# A nanobody against a bacterial toxin

A tyrosine on one of this bacterial toxin's helices offers an aromatic ring to a binder, in a site it shares with aspartates, an asparagine and loop leucines. The binder is a 116-residue nanobody. However plausible, the structures and binding effects here are computed, not measured.

Target: MNTLPDTHVREASGCPSPVTIWQTLLTRLLDQHYGLTLNDTPFADERVIEQHIEAGISLCDAVNFLVEKYALVRTDQPGFSACTRSPLINSIDILRARRVTGLMTRDNYRTVNNITLGKHPEAK

Starting nanobody: QLQLVESGGGLVQAGGSMRLSCAASGTINLLSMGWHRQAPGKQRELVAKIGLFRTEYDDSVKGRFTISRDNTKNTVYLQMNSLKVEDTAVYYCAARRLSNARREYWGQGTQVTVSS

Numbering is sequential along each chain, not by an antibody scheme, and residues are the nanobody's unless marked as the target's. Initially, L30 (CDR1), L52 and F53 (CDR2) rest against target Y70, R54 and E56 meet target N39, and CDR3 covers target G35 and L36. Each mutant is made from, and compared with, the baseline: the best design so far.

## CDR3 and the aromatic residue of CDR2

Is it correct to say that the S32D, R97G, S99A mutant outperforms the baseline?

Result: Incorrect; it is predicted to underperform. S32 only grazes target D40, S99 brushes target Y70 to V73, and R97 has no stable partner. The mutant cannot be placed reliably, and such light contacts do not explain the loss.

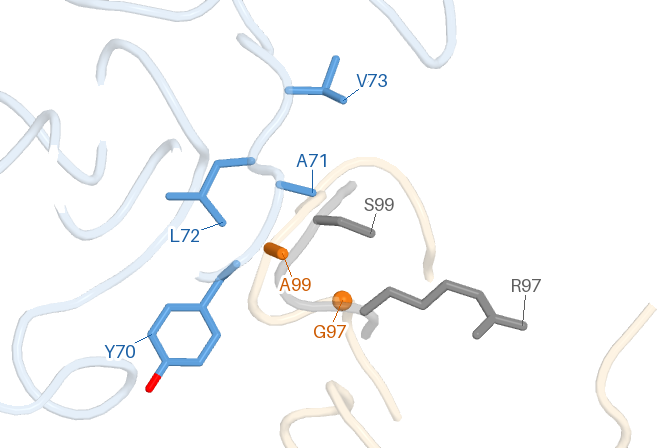
S99A and R97G overlaid on the baseline pose, with old side chains gray, new ones orange and target Y70 to V73 blue. Each close-up shows one of several predicted models, with close polar atoms joined by dashes; a bond that most other predictions lack is treated as absent in the text.

Does F53W with A101P give better affinity than the baseline has?

Result: No, poorer predicted affinity. F53 lies against target D40, T41, P42 and Y70, and A101 against target G35. Tryptophan enlarges the ring and proline restricts the backbone, but where they settle is uncertain.

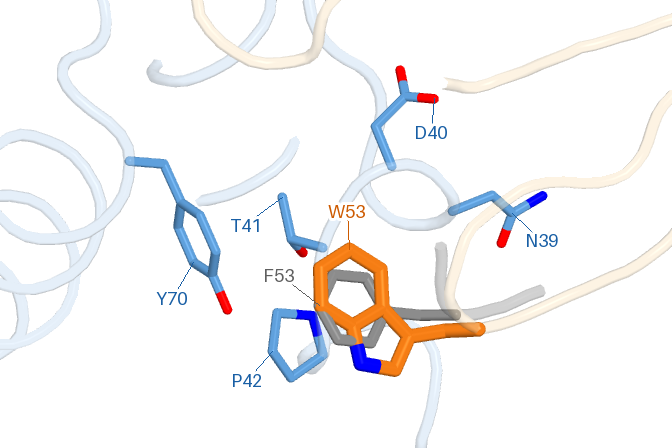
F53W beside target D40, T41, P42 and Y70.

Does F53S with S99G weaken or strengthen the grip on the target?

Result: It weakens the modelled grip. No dependable pose emerges. Serine probably cannot cover target P42 and Y70 as the phenyl ring does, and glycine may loosen CDR3.

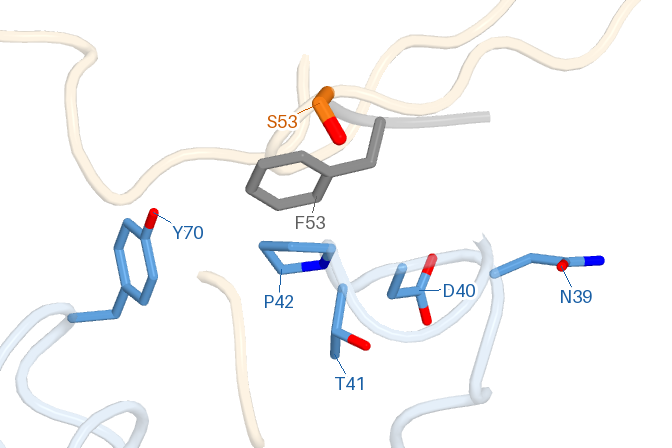
F53S with target N39 to P42 and Y70.

Is it correct that the I28V, F53W, A101P mutant outperforms the baseline?

Result: Correct; it is predicted to do far better, and becomes the baseline. W53 keeps the phenylalanine's partners and adds target L72, while P101 reaches target L36 as well as G35, plausibly burying more nonpolar surface. The pose shifts: L31 meets target L36, R54 hydrogen-bonds to the backbone of target N39, and L30 leaves target Y70.

Only I28V separates this mutant from the earlier F53W, A101P pair, so it matters in this combination. Neither I28 nor V28 steadily touches the target, suggesting an indirect effect, perhaps on CDR1's shape.

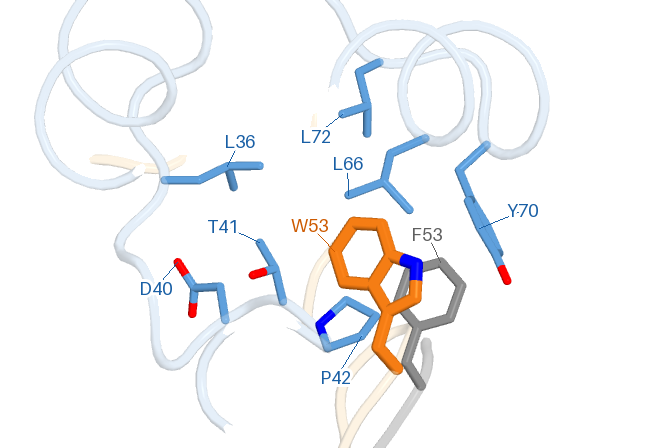
F53W among target P42, Y70 and L72, with the old binder overlaid on the new pose.

Does L31I with W53L improve affinity over the baseline?

Result: No, computed affinity is far poorer. The mutant's placement is uncertain. Leucine probably cannot span target D40, T41, P42, Y70 and L72 as tryptophan does, and isoleucine's branching may alter the fit against target L36.

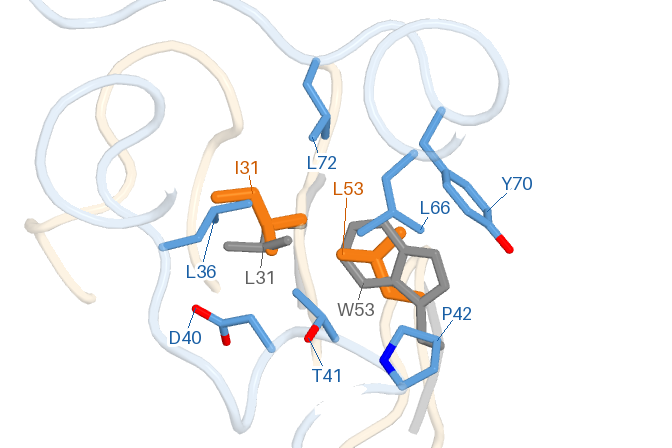
W53L and L31I near target L36, P42, Y70 and L72.

## The polar contacts and their neighbours

Does R54S with R96N weaken or strengthen the grip?

Result: It greatly weakens the predicted grip. In the baseline, R54 hydrogen-bonds to target N39 and R96 forms a salt bridge with target D40. No reliable pose is found, but both replacements lack arginine's reach and charge, which likely suit this acidic patch.

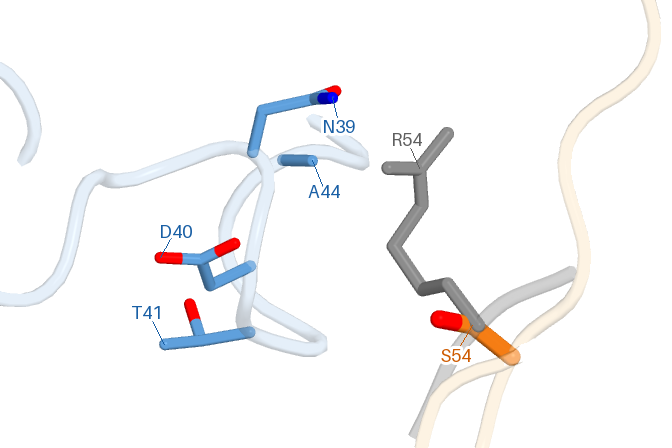
R54S overlaid on the baseline pose by target N39, D40, T41 and A44.

Is it correct that the W53F, R97T, P101A mutant outperforms the baseline?

Result: Incorrect; it is predicted to underperform. F53 loses target L72 and A101 loses target L36, although R96 gains a hydrogen bond to the backbone of target G35. Position 97 still has no steady contact. Reduced nonpolar packing is a reasonable explanation.

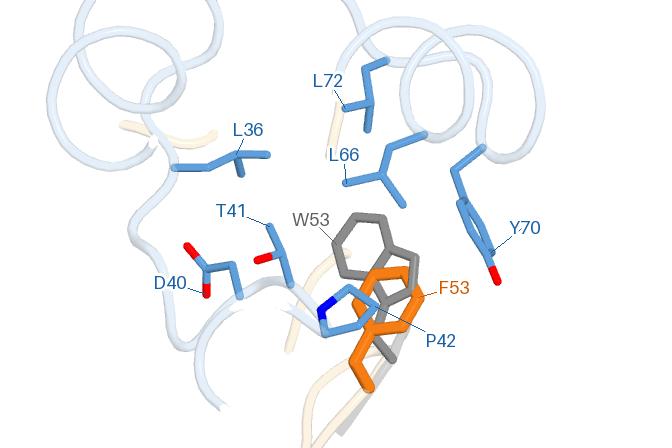
W53F beside target P42, Y70 and L72.

Does R54Y with E56H give better affinity?

Result: No, far poorer predicted affinity. Both original side chains hydrogen-bond to target N39. Y54 instead leans on target D40, and H56 finds no lasting partner, so the rings apparently cannot reproduce that polar network.

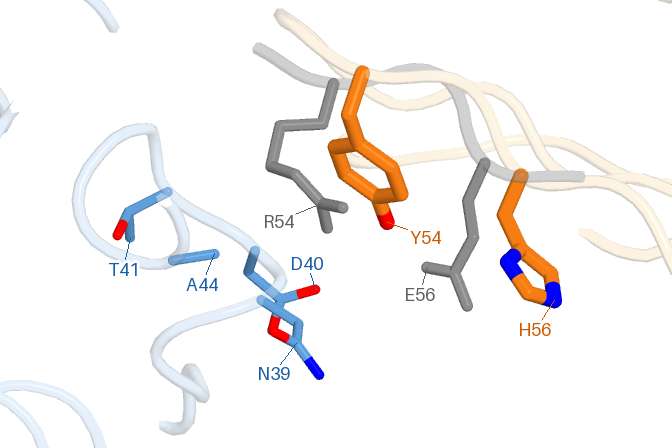
R54Y and E56H with target N39, D40, T41 and A44.

Do W53V, R54L and P101L weaken or strengthen the grip?

Result: They sharply weaken the modelled grip. Valine offers target P42 and Y70 less surface, L54 lacks a polar side chain for target N39, and L101 removes the rigid ring beside target G35 and L36. With no trustworthy pose, any could be responsible.

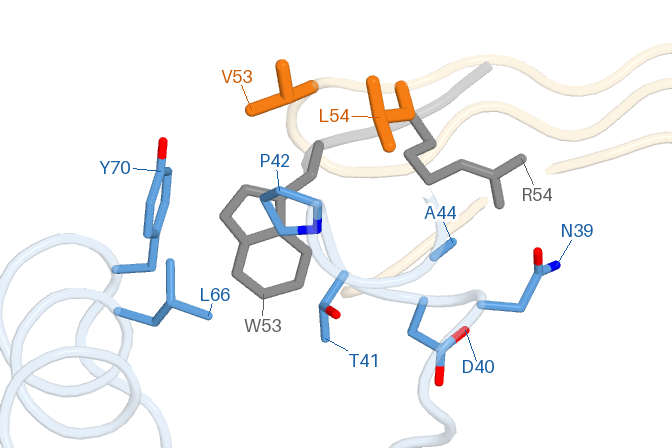
W53V and R54L overlaid on the baseline pose near target N39, P42 and Y70.

Is it correct that the S32D, R97I mutant outperforms the baseline?

Result: Correct; it is predicted to bind better, and both mutations carry forward. Neither old residue steadily touches the target, nor does I97, while D32 sits near the like charge of target D40. W53 gains a hydrogen bond to the backbone of target T41 but stops packing against target D40, and R54 loses its hydrogen bonds to target N39. These mixed changes do not readily explain the gain, and neither mutation can be credited alone.

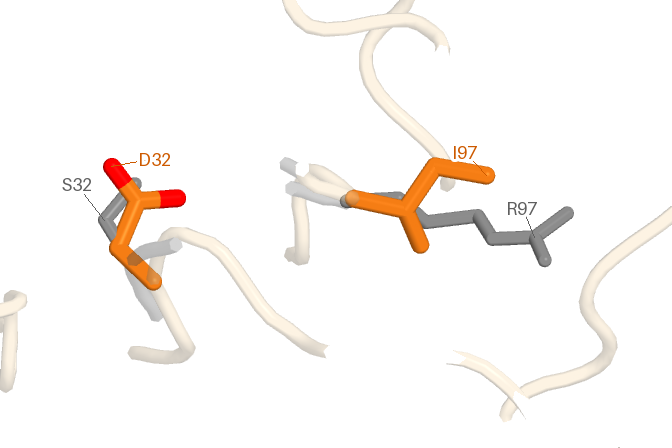
S32D and R97I, with no target residue close enough to draw.

## CDR2 packing and CDR3 charges

Do L31F, L52F and W53I give better affinity than the baseline has?

Result: No, expected affinity is far poorer. The mutant has no convincing pose. Phenyl rings may crowd the places where L31 meets target L36 and L52 meets target Y70, while isoleucine lacks tryptophan's ring NH for bonding to target T41.

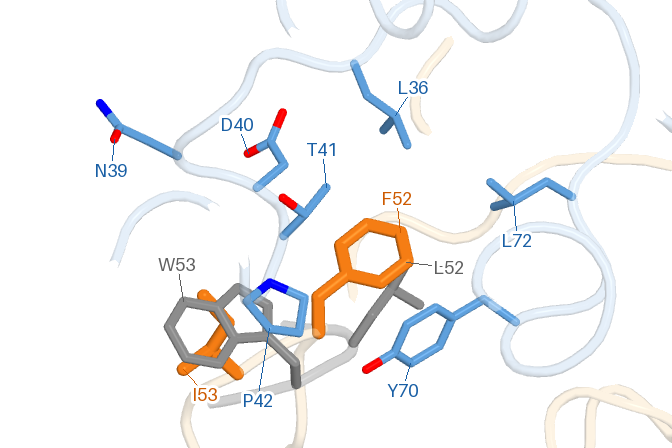
W53I and L52F near target T41, P42 and Y70.

Do L52K, S99G and R102P weaken or strengthen the grip?

Result: They greatly weaken the predicted grip. Lysine brings charge to a nonpolar contact with target Y70, and proline cannot keep R102's salt bridge to target D31. S99 only skims target V73 and T75, making the other two likelier causes, though the new pose is unresolved.

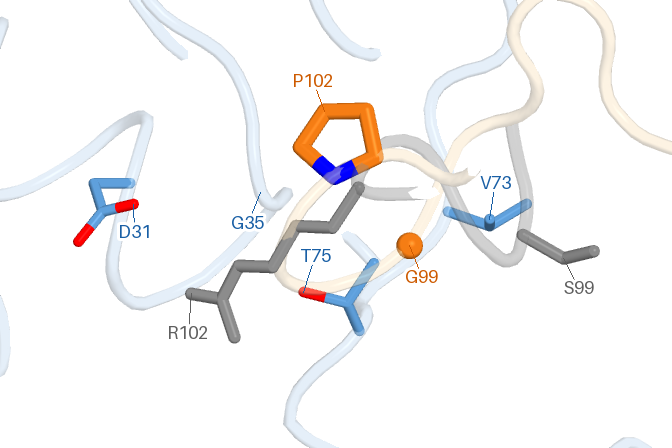
R102P and S99G overlaid on the baseline pose by target D31, V73 and T75.

Is it correct that the L52F, R102D mutant outperforms the baseline?

Result: Incorrect; it is predicted to fall far short. Its placement is unclear, but aspartate could turn attraction to target D31 into repulsion, and phenylalanine may fit target Y70 less well than leucine.

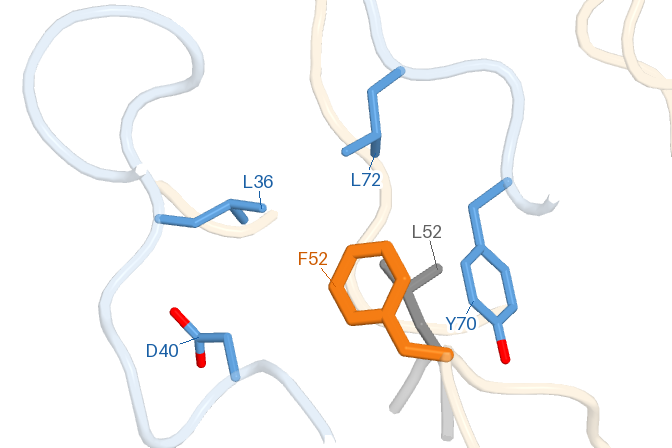
L52F with target L36, D40, Y70 and L72.

Does R96N with P101T improve affinity?

Result: No, computed affinity is much poorer. Neutral asparagine cannot form the salt bridge to target D40, and threonine replaces a proline nestled against target G35, L36 and T75. Both may contribute; no firm pose emerges.

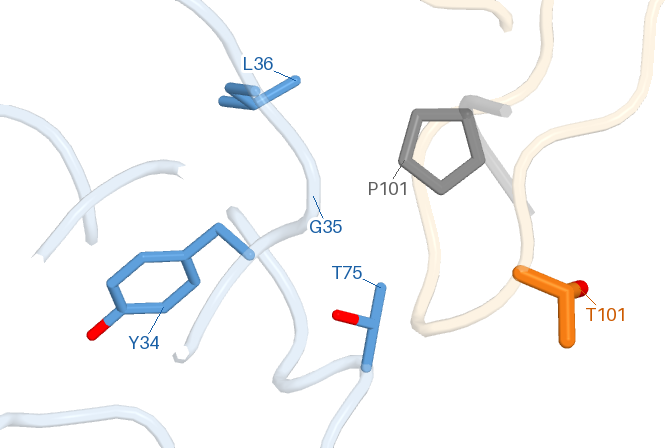
P101T overlaid on the baseline pose near target Y34, G35, L36 and T75.

Do R96N, S99K and R102Y weaken or strengthen the grip?

Result: They severely weaken the modelled grip. The arginines paired with target D40 and D31 both go, and the mutant cannot be positioned confidently. A lysine at peripheral position 99 apparently does not compensate.

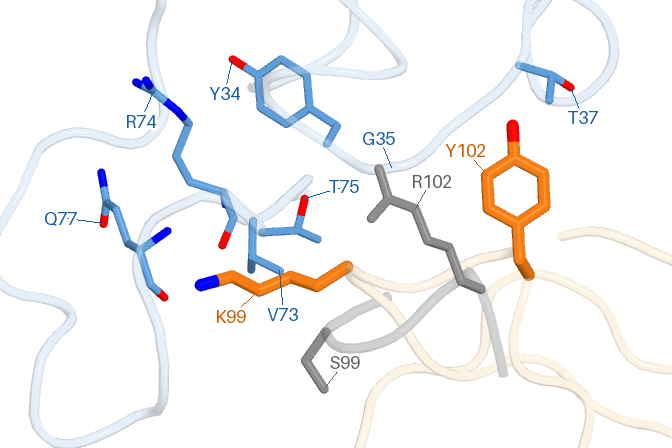
S99K and R102Y overlaid on the baseline pose by target Y34, V73, R74 and T75.

## Around target L36 and Y70

Is it correct that the L31I, L52T, R54H mutant outperforms the baseline?

Result: Incorrect; it is predicted to do far worse. T52 loses target Y70, and W53 loses its hydrogen bond to target T41. These losses seem to outweigh added packing: I31 keeps target L36 and joins W53 against target D40, L98 meets target L72, and H54 rests on target N39, which R54 only grazes.

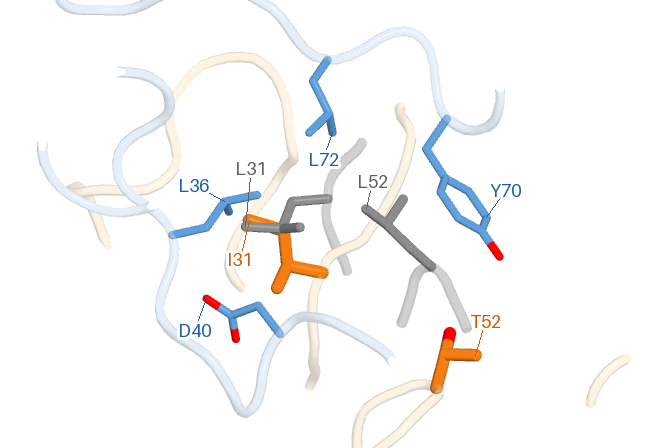
L31I and L52T beside target L36, D40, Y70 and L72.

Does L52Y with W53N give better affinity?

Result: No, far poorer predicted affinity. Tyrosine may be too bulky for leucine's place against target Y70, and asparagine too small and polar to cover target T41 and P42. No reliable pose settles the matter.

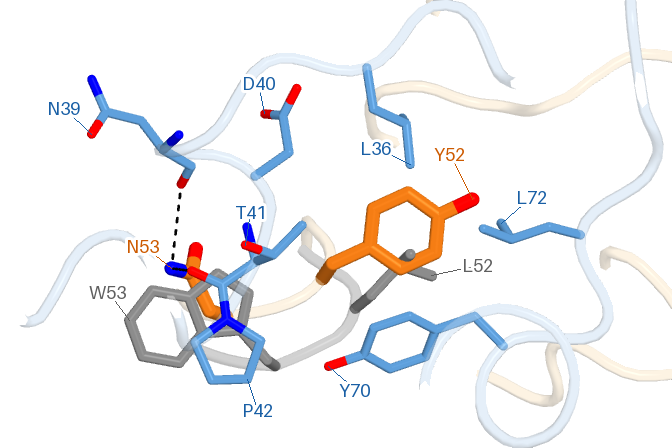
W53N and L52Y near target T41, P42 and Y70.

Do W53F, I97T and P101A weaken or strengthen the grip?

Result: They greatly weaken the computed grip. F53 touches target D40, T41, P42, L66 and Y70, but its ring cannot donate tryptophan's hydrogen bond. A101 merely brushes target Y34 to L36, losing proline's packing, and position 97 remains without a steady partner. R54 regains its bond to the backbone of target N39, apparently too little to compensate.

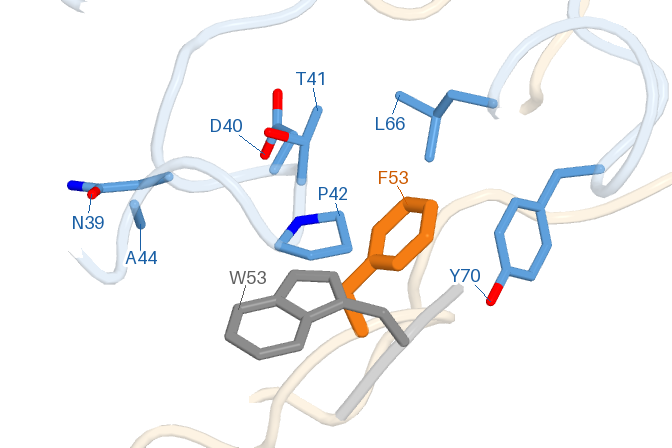
W53F among target D40, T41, P42, L66 and Y70.

Is it correct that the L52N, R96N, P101A mutant outperforms the baseline?

Result: Incorrect; predicted binding is far worse. The pose is uncertain, but the mutations plausibly erode nonpolar contact with target Y70, the salt bridge to target D40, and packing against target G35, L36 and T75.

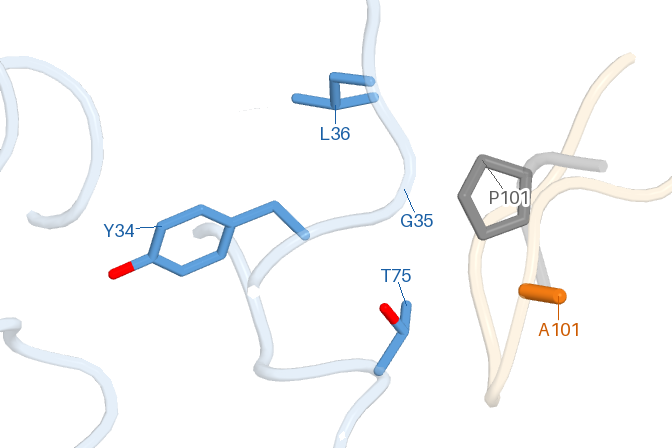
P101A overlaid on the baseline pose beside target Y34, G35, L36 and T75.

## The whole interface

The best design carries I28V, S32D, F53W, R97I and A101P. It is predicted to bind far better than the start, with a confidently modelled interface.

Final nanobody: QLQLVESGGGLVQAGGSMRLSCAASGTVNLLDMGWHRQAPGKQRELVAKIGLWRTEYDDSVKGRFTISRDNTKNTVYLQMNSLKVEDTAVYYCAARILSNPRREYWGQGTQVTVSS

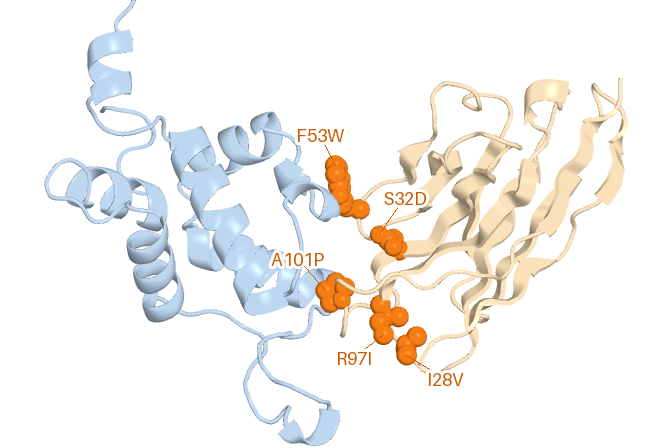
The final complex, target pale blue and binder pale orange, with side chains that differ from the start as orange spheres.

The predictions favor nonpolar packing supported by salt bridges: leucines at 31 and 52 for target L36 and Y70, tryptophan at 53 to cover target T41 and P42 and donate a hydrogen bond, and proline at 101 against target G35, L36 and T75. Arginines at 96 and 102 complement target D40 and D31. V28 and the D32, I97 pair are also favored in this background, for reasons the contacts leave open.

The predictions disfavor combinations that shrink W53, make position 52 polar or aromatic, replace P101 or R54, or remove either salt-bridging arginine. Because these mutations come in groups, each preference is an inference and may depend on the surrounding loops.